Biochemist: The target is an aspartyl/asparaginyl/proline hydroxylase domain-containing protein from a Chloroflexota bacterium.

Target sequence: MTIEKLKHYIDIDRVYTEIDTFVLSEDQFQDQLNDTYLSLQICLQGTDEEMDPYFGSRRMHTDFSEEDFNVFLFPELDYTNAIIYDLKMVRTRIMIMKPKTCLSVHQDPAKRIHIPIETNENCFLMINQYAHHLFADGSAYLCDTTQSHTAINAGLDGNRLHLVGINPEMS

Starting antibody Fv, with heavy (HC) and light (LC) chains each numbered sequentially: VH: EVQLQQSGAELVRAGSSVKMSCKASGYKSKFSAFNWVKQRPGQGLEWIGYIYPFKDFTKYNEKFKGKTTLTVDKSSSTAYMQLRSLTSEDSAVYFCARESGNAEVFELAYWGQGTTLTVSS VL: DIQMTQTTSSLSASLGDRVTISCRASQDIYKNLNWYQQKPDGTVKLLIYYASNLQSGVPSRFSGSGSGTDYSLTISNLEQEDIATYFCQQYYSILITFGGGTKLEIK

Predicted structure:
Amino acid sequence: MTIEKLKHYIDIDRVYTEIDTFVLSEDQFQDQLNDTYLSLQICLQGTDEEMDPYFGSRRMHTDFSEEDFNVFLFPELDYTNAIIYDLKMVRTRIMIMKPKTCLSVHQDPAKRIHIPIETNENCFLMINQYAHHLFADGSAYLCDTTQSHTAINAGLDGNRLHLVGINPEMS
Amino acid sequence: EVQLQQSGAELVRAGSSVKMSCKASGYKSKFSAFNWVKQRPGQGLEWIGYIYPFKDFTKYNEKFKGKTTLTVDKSSSTAYMQLRSLTSEDSAVYFCARESGNAEVFELAYWGQGTTLTVSS
Amino acid sequence: DIQMTQTTSSLSASLGDRVTISCRASQDIYKNLNWYQQKPDGTVKLLIYYASNLQSGVPSRFSGSGSGTDYSLTISNLEQEDIATYFCQQYYSILITFGGGTKLEIK
């Protein structure tokens, strides 16, 4: 099973509102959407030693595993942090992809949980040559990204905003 | 088009300070770090550190702590690097660079043209 | 600190040749490695990211390979514009480090 819809229900409008208010505030979410930047990533969890949200957004772990990124960096995200906690997610990141964007093909060391917050019908997670659209319907999706995969926003004018993290117990 | 425009060449005396700039255009996100890289004449590249405009987080290569200060003006999307207590060892070309935002990898896709610093005795 | 070693500091080749530039990490970096080209005028350009992925706009004659500690950049069918210094760079640790560079010349 490459994609598994989890049974948790998520009020994604509340998630969006918290992120927009407390993370993207000033130079707002809309300003980021209009830049020529192809995608962006902001980590919502750090380690007990590193609280820099940029640190966790990079693929680098000399002395840390992904599950060490379990300290909430934005305590203001009451609902979002509760969802992350309930899903036992670590290294959870806000990930935004601008329209007409494709990420590099790669493999992750562990399966990813995706929570679509804002998307469009032309957004796909490509796993082993098959396209999967993840709906912004309040669901979380367990994705087998240990296989060769990429993400595509083939839309003309809408961004893709997902929360993406890892549940070490489901990997 | 994404561009990083760096300030012009500097000729300064040993013992003084200098502040150079890197202005981003076509790519102004506060959620992408400005990285700084040093290259001495005829030598390789050495990473200095980054400043992440979101809440001004900085990370420094330990070799450059005390020597360097990184700042950013988010309203103009301009990063600054100040070097203090200059010696001839600081004579180099200094680059700024930013990532393209490929979420699963880190890569410095955008580079400024470099700023040449010459420190005279 | 993760040291990146490019043992060949200078390399001469003829137009049309296939050239391989090597890079060795002091520990496993799990493909967290990029390649950059610095032209003689000093401009720097990303060529390869995550060991083997070609950056947009880079000619397909460039390719990267490797895993663990050993990585290489290959240029097939060498052209005049490929005269440059080539640097590998790891990002497995927060302390980003570069190889010493390999200067490529046309003989």
């Amino acid at each position: 099973m490459t994609i598994e819809k989890l049974k948790h229900y998520i009020d994604i409008d509340r998630v969006y509102t918290e992120i927009d208010t407390f993370v993207l505030s000033e130079d707002q979410f809309q300003d980021q959407l209009n830049d020529t930047y192809l995608s962006l990533q902001i980590c919502l969890q750090g380690t007990d030693e590193e609280m820099d949200p940029y640190f966790g957004s990079r693929r680098m772990h000399t002395d840390f595993s992904e599950e060490d990124f379990n300290v909430f960096l934005f305590p203001e995200l009451d609902y979002t942090n509760a969802i992350i906690y309930d899903l036992k997610m670590v290294r959870t990141r806000i990930m935004i992809m601008k329209p007409k964007t494709c990420l590099s093909v790669h493999q992750d060391p562990a399966k990813r949980i995706h929570i679509p917050i804002e998307t469009n019908e032309n957004c796909f997670l490509m796993i082993n040559q098959y396209a999967h659209h993840l709906f912004a319907d309040g669901s979380a999706y367990l994705c087998d990204t240990t296989q060769s995969h990429t993400a595509i926003n083939a839309g003309l004018d809408g961004n893709r905003l997902h929360l993406v993290g890892i549940n070490p117990e489901m990997s | 088009e994404v561009q990083l425009q760096q300030s012009g060449a500097e000729l300064v005396r040993a013992g003084s300070s200098v502040k150079m700039s890197c202005k981003a255009s076509g790519y102004k996100s506060k959620f992408s770090a400005f990285n700084w890289v040093k290259q001495r004449p005829g030598q390789g590249l050495e990473w200095i550190g980054y400043i992440y405009p979101f809440k001004d987080f900085t990370k420094y290569n330990e070799k450059f702590k005390g020597k360097t200060t990184l700042t950013v003006d988010k309203s103009s999307s301009t990063a600054y690097m100040q070097l203090r207590s200059l010696t001839s060892e600081d004579s180099a070309v200094y680059f700024c660079a930013r990532e393209s935002g490929n979420a699963e990898v880190f890569e410095l896709a955008y580079w400024g043209q470099g700023t040449t610093l010459t420190v005279s005795s | 600190d993760i040291q990146m070693t490019q043992t060949t500091s200078s390399l001469s080749a003829s137009l049309g040749d296939r050239v391989t530039i090597s890079c060795r990490a002091s520990q496993d970096i799990y493909k967290n490695l990029n390649w950059y080209q610095q032209k003689p005028d000093g401009t720097v350009k990303l060529l390869i990211y995550y060991a083997s992925n070609l950056q947009s706009g880079v000619p397909s004659r460039f390719s990267g390979s490797g895993s663990g500690t050993d990585y290489s950049l290959t240029i097939s069918n060498l052209e005049q514009e490929d005269i440059a210094t080539y640097f590998c760079q790891q990002y497995y640790s927060i302390l980003i480090t570069f190889g010493g560079g390999t200067k490529l010349e046309i003989k």

Structural biologist: The structures, and every verdict on whether a mutation strengthens, weakens or preserves binding, come from computation rather than measurement.

Biochemist: Does HC S29D favour binding or disfavour it?

Structural biologist: The prediction strongly disfavours it. HC S29, in CDR-H1, hydrogen-bonds through its backbone to target D35, whereas the mutant has no reliable docked position. Aspartate may disturb the local fit of the loop, and it brings negative charge near an acidic residue.

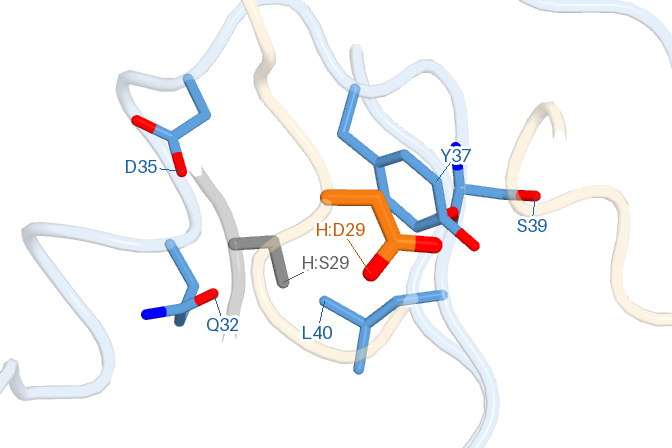
HC S29D overlaid on the baseline pose near target Q32, D35 and Y37, with the old side chain gray, the new one orange and target residues blue. Dashes in these pictures mark polar contacts in a single prediction; some don't hold up in repeat predictions, and the text doesn't count them.

Biochemist: Might HC F106H make this a weaker binder?

Structural biologist: Yes, a much weaker one by prediction. HC F106, in CDR-H3, rests against target R58, and with histidine the model cannot settle on a complex. The smaller, more polar ring is probably a poorer partner for arginine's long side chain and flat charged tip.

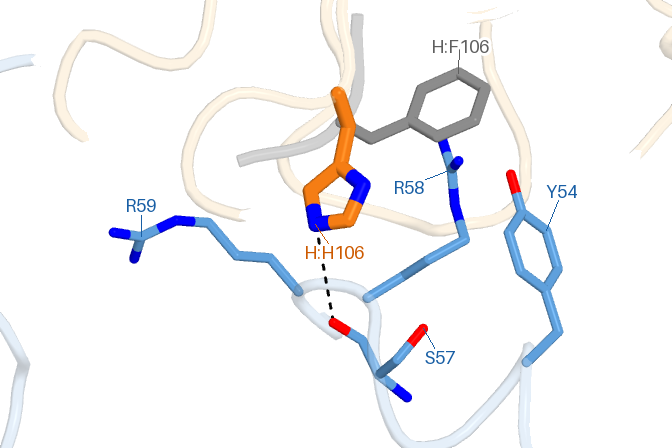
HC F106H with target Y54, R58 and R59.

Biochemist: Tell me whether HC E104W leaves binding better or worse than the baseline.

Structural biologist: Far worse, as computed. HC E104, also in CDR-H3, forms a salt bridge with target R93 and lies against target H106, though near the like charge of target D108. The mutant's placement is uncertain. Tryptophan removes that repulsion, but I suspect losing the carboxylate costs more.

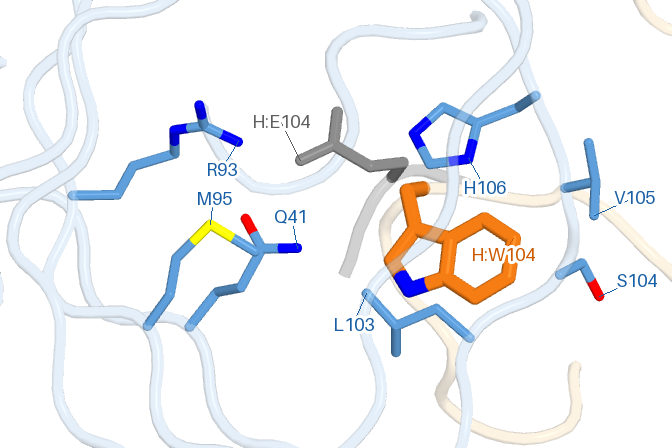
HC E104W with target R93, M95 and H106.

Biochemist: Is LC Y91K a neutral change for binding?

Structural biologist: No, it is predicted to be very detrimental. LC Y91, in CDR-L3, only grazes target M60, yet the lysine mutant docks unconvincingly. So faint a contact hardly explains that. The added positive charge may be unwelcome near target R58 and R59.

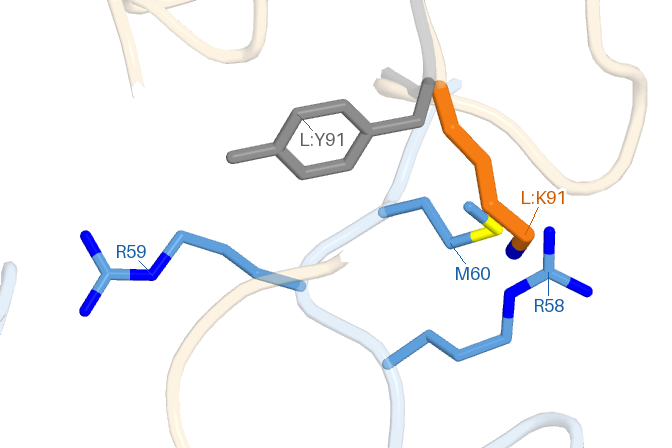
LC Y91K overlaid on the baseline pose beside target R58, R59 and M60.

Biochemist: Does HC F31L help binding or hinder it?

Structural biologist: It hinders modelled binding severely. HC F31, in CDR-H1, nestles against a hydrophobic patch made of target L24, L40 and I42. With leucine, no trustworthy arrangement emerges. Leucine is hydrophobic too, so the patch seems to need the reach and breadth of the ring.

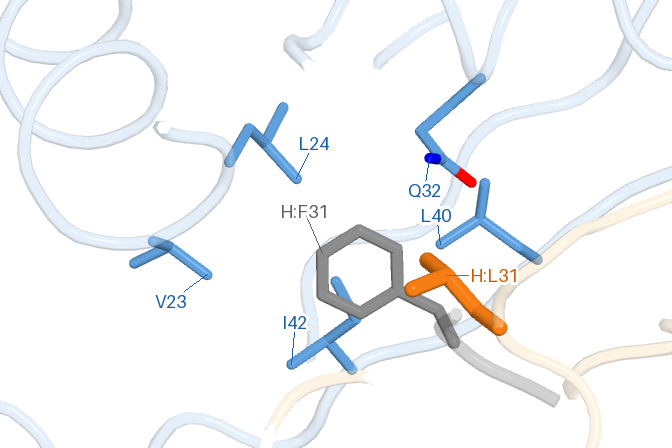
HC F31L overlaid on the baseline pose among target L24, L40 and I42.

Biochemist: I wonder whether HC E104S weakens binding.

Structural biologist: It does, and greatly, in the prediction. Serine is too short to replace glutamate's contacts with target R93 and H106, and the complex becomes ill-defined. Since both a large and a small uncharged residue fare poorly, crowding alone is an unlikely explanation, and the acidic group probably matters.

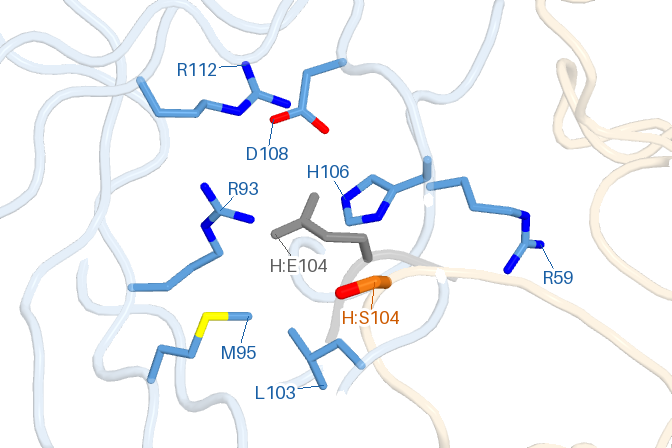
HC E104S with target R93, H106 and D108.

Biochemist: Is binding better or worse with HC F31P?

Structural biologist: Much worse, the model says, and it offers no dependable pose. Proline cannot span target L24, L40 and I42 as phenylalanine does, and it may also constrain the loop. Like leucine, it suggests that nonpolar character alone is insufficient here.

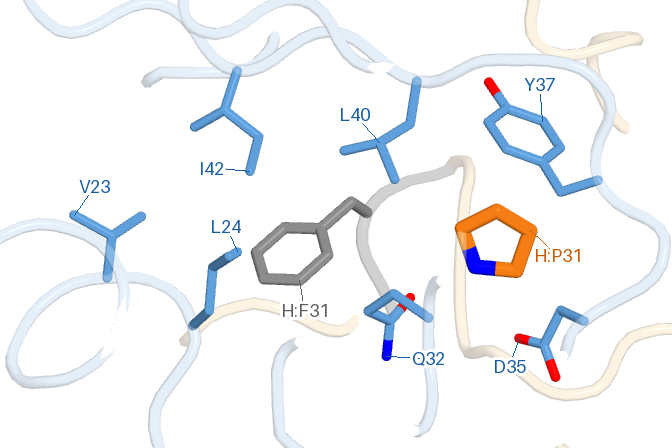
HC F31P overlaid on the baseline pose near target L24, L40 and I42.

Biochemist: Is HC S32K neutral as far as binding goes?

Structural biologist: No, the expected loss is large. HC S32, in CDR-H1, sits against target Y37, while the mutant cannot be placed with confidence. A site that accommodates little serine may have neither room for lysine nor a partner for its charge.

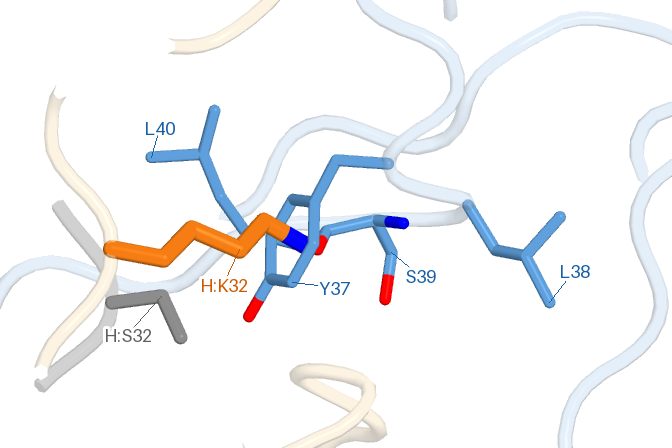
HC S32K overlaid on the baseline pose beside target Y37, L38 and S39.

Biochemist: Does LC Y91G favour binding or disfavour it?

Structural biologist: Neither, it seems from the prediction. Glycine brushes target M60 much as tyrosine does, and elsewhere HC Y27 loses its hydrogen bond to target Y37. The LC Y91 ring looks dispensable, which suggests that lysine's trouble lies in what it adds. With no gain, the starting design remains the baseline.

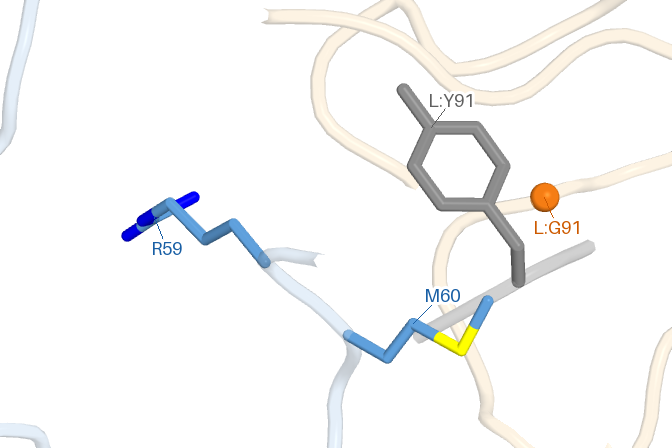
LC Y91G with target R59 and M60.

Biochemist: Would HC S29G make a weaker binder?

Structural biologist: Yes, far weaker in the model, with no clear binding mode. Glycine could in principle keep the backbone hydrogen bond to target D35, so that contact doesn't explain the loss, and charge cannot account for both mutants here. Serine may help hold the loop in shape in a way neither glycine nor aspartate does.

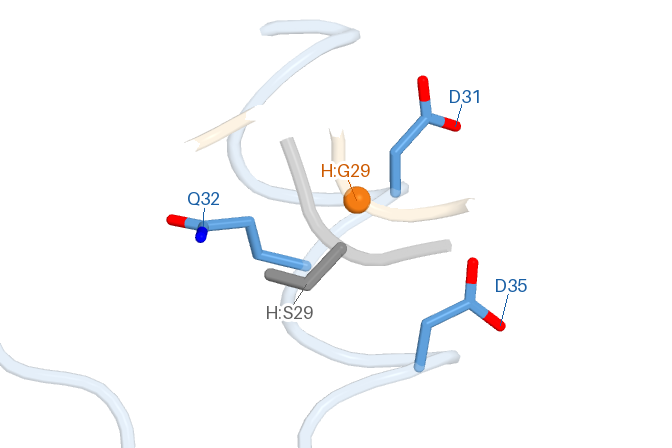
HC S29G with target D31, Q32 and D35.

Biochemist: Tell me how LC I94F binds compared with the baseline.

Structural biologist: Better, by prediction, and it becomes the new baseline. LC I94, in CDR-L3, leans on target F55 and M60, whereas phenylalanine concentrates on F55. Pairing aromatic rings plausibly gives a better fit. Meanwhile HC E104 trades its salt bridge with target R93 for a hydrogen bond to target H106, so that glutamate's value may not rest on R93 alone.

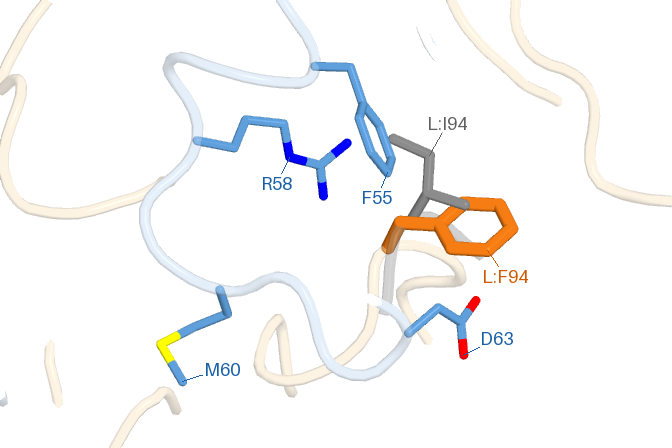
LC I94F with target F55, R58 and M60.

Biochemist: On that baseline, is HC G101P a neutral change?

Structural biologist: No, computed binding falls sharply. HC G101, in CDR-H3, uses its backbone to hydrogen-bond with target S39, a strand residue, including a bond from main chain to main chain. Proline gives this up and rests on target L38, while HC K59 gains contact with target E50. Proline has no amide hydrogen and restricts the backbone, which probably spoils the pairing.

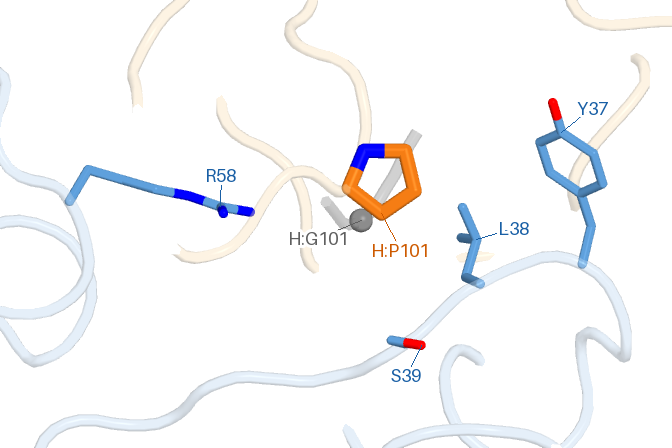
HC G101P with target Y37, L38 and S39.

Biochemist: Does HC E99F work for binding or against it?

Structural biologist: Heavily against it, according to the model. HC E99, in CDR-H3, lies against target Y54 and hydrogen-bonds to it. The mutant's docking is unresolved. Phenylalanine cannot make that bond and may crowd a tyrosine already flanked by HC A33, Y50 and Y52, so an aromatic neighbour doesn't always call for another ring.

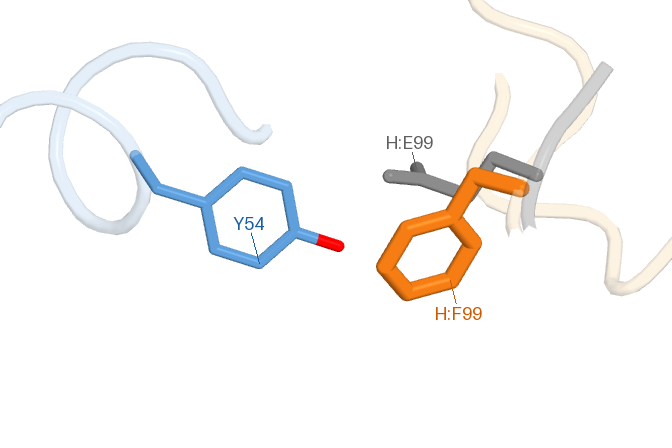
HC E99F overlaid on the baseline pose beside target Y54.

Biochemist: Might you tell me if HC F31V weakens binding?

Structural biologist: Yes, predicted binding is plainly weaker. In this baseline the phenylalanine covers target V23, L24, L40 and I42. Valine leaves that patch and merely skims target Q28, Q32 and D35. The interface shifts: HC K30 gains a salt bridge with target D31 and HC F54 meets target E26 and F29, but HC G101 loses its main-chain bond to target S39. All the replacements tried suggest that the large ring anchors this loop.

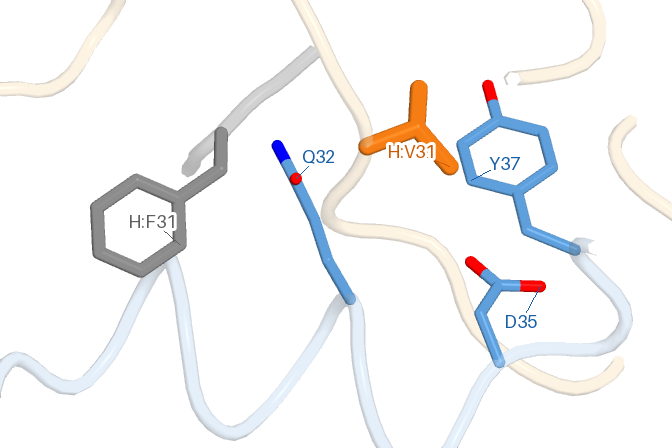
HC F31V with the baseline binder overlaid on the mutant's pose, near target Q32, D35 and Y37.

Biochemist: Does HC N102H leave binding better or worse?

Structural biologist: Better, as modelled, so it joins LC I94F in the baseline. HC N102, in CDR-H3, hydrogen-bonds to target S104, whereas histidine lies against target L38. HC E104 regains its salt bridge with target R93 and drops its hydrogen bond to target H106, and HC A103 loses its contact and backbone bond with target Q41. The ring's contact with leucine and the restored charge pair may outweigh those losses, though I can't separate their contributions.

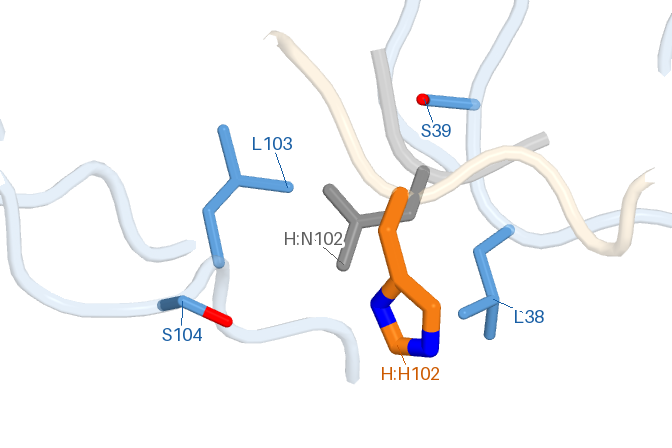
HC N102H with target L38, S39 and S104.

Biochemist: Is HC Y27D neutral for binding?

Structural biologist: No, it carries a large predicted penalty. HC Y27, in CDR-H1, presses against target Y37, while aspartate finds no lasting partner. HC F31 slips off target L24 and I42 onto target F29, and HC Y52 loses target P53. New contacts appear, HC K30 with target D31 and HC F54 with target E26, but evidently don't compensate. The tyrosine pairing probably helps keep the neighbouring anchor seated.

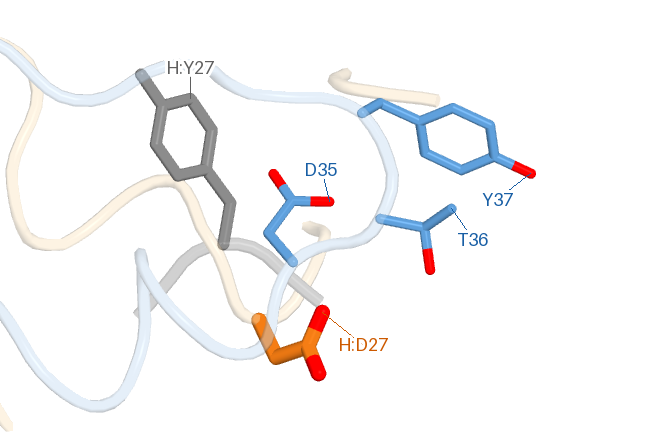
HC Y27D with target D35, T36 and Y37.

Biochemist: Does LC Y91S favour binding or disfavour it?

Structural biologist: Neither; computed binding is about equal, and the baseline stays. Tyrosine's faint contacts with target M60 and H61 disappear, and HC F106 picks up contact with target R58. As with glycine, a small uncharged residue appears to be tolerated here.

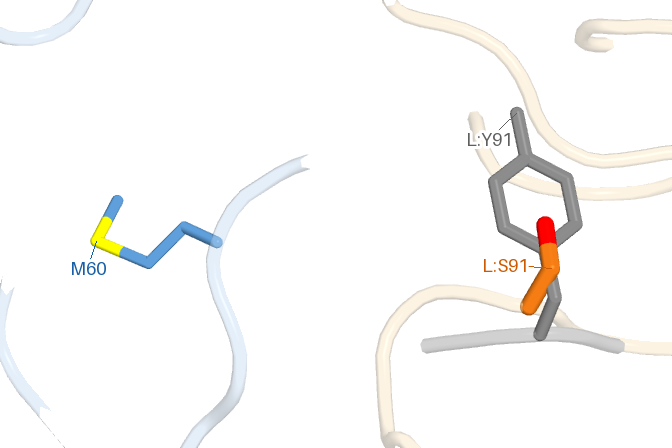
LC Y91S with target M60.

Biochemist: Which design comes out best overall?

Structural biologist: The one carrying LC I94F and HC N102H. It is predicted to bind far better than the starting design, and its interface is modelled with confidence.

Its sequence: VH: EVQLQQSGAELVRAGSSVKMSCKASGYKSKFSAFNWVKQRPGQGLEWIGYIYPFKDFTKYNEKFKGKTTLTVDKSSSTAYMQLRSLTSEDSAVYFCARESGHAEVFELAYWGQGTTLTVSS VL: DIQMTQTTSSLSASLGDRVTISCRASQDIYKNLNWYQQKPDGTVKLLIYYASNLQSGVPSRFSGSGSGTDYSLTISNLEQEDIATYFCQQYYSFLITFGGGTKLEIK

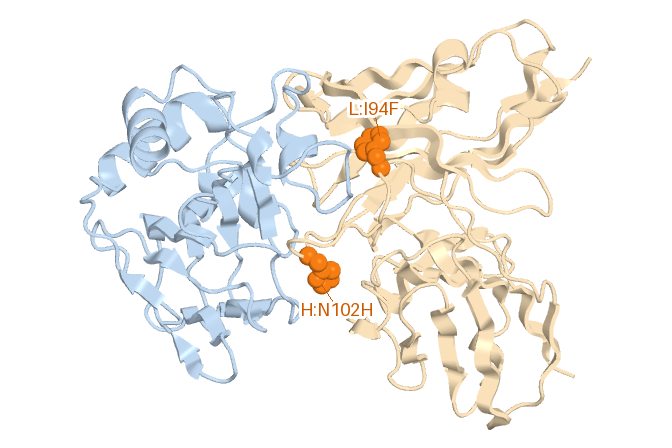
The whole final complex, with the target pale blue, the binder pale orange and the side chains that differ from the start as orange spheres.

Biochemist: What does this target want from a binder?

Structural biologist: The predictions favour well-placed rings: HC F31 on the hydrophobic patch of target V23, L24, L40 and I42, HC Y27 against target Y37, HC H102 against target L38, LC F94 against target F55, and HC F106 near target R58 and M60.

They also favour specific polar partners: HC E99 for target Y54, HC E104 for target R93 and H106, and glycine at HC 101, whose backbone pairs with target S39. Serine is preferred at HC 29, which hydrogen-bonds to target Q32 in the final model, and at HC 32 beside target Y37. HC Y50, Y52, F54 and F57 surround target P53 and its neighbours, HC K59 pairs with target E50, and LC Y92 with target H61, though none of these is tested by mutation.

The predictions argue against shrinking HC F31 or F106, removing either glutamate, putting proline at HC 101, or putting glycine at HC 29. They also disfavour aspartate at HC 27 or 29 and lysine at HC 32 or LC 91, although LC 91 accepts small uncharged residues with little expected change in binding.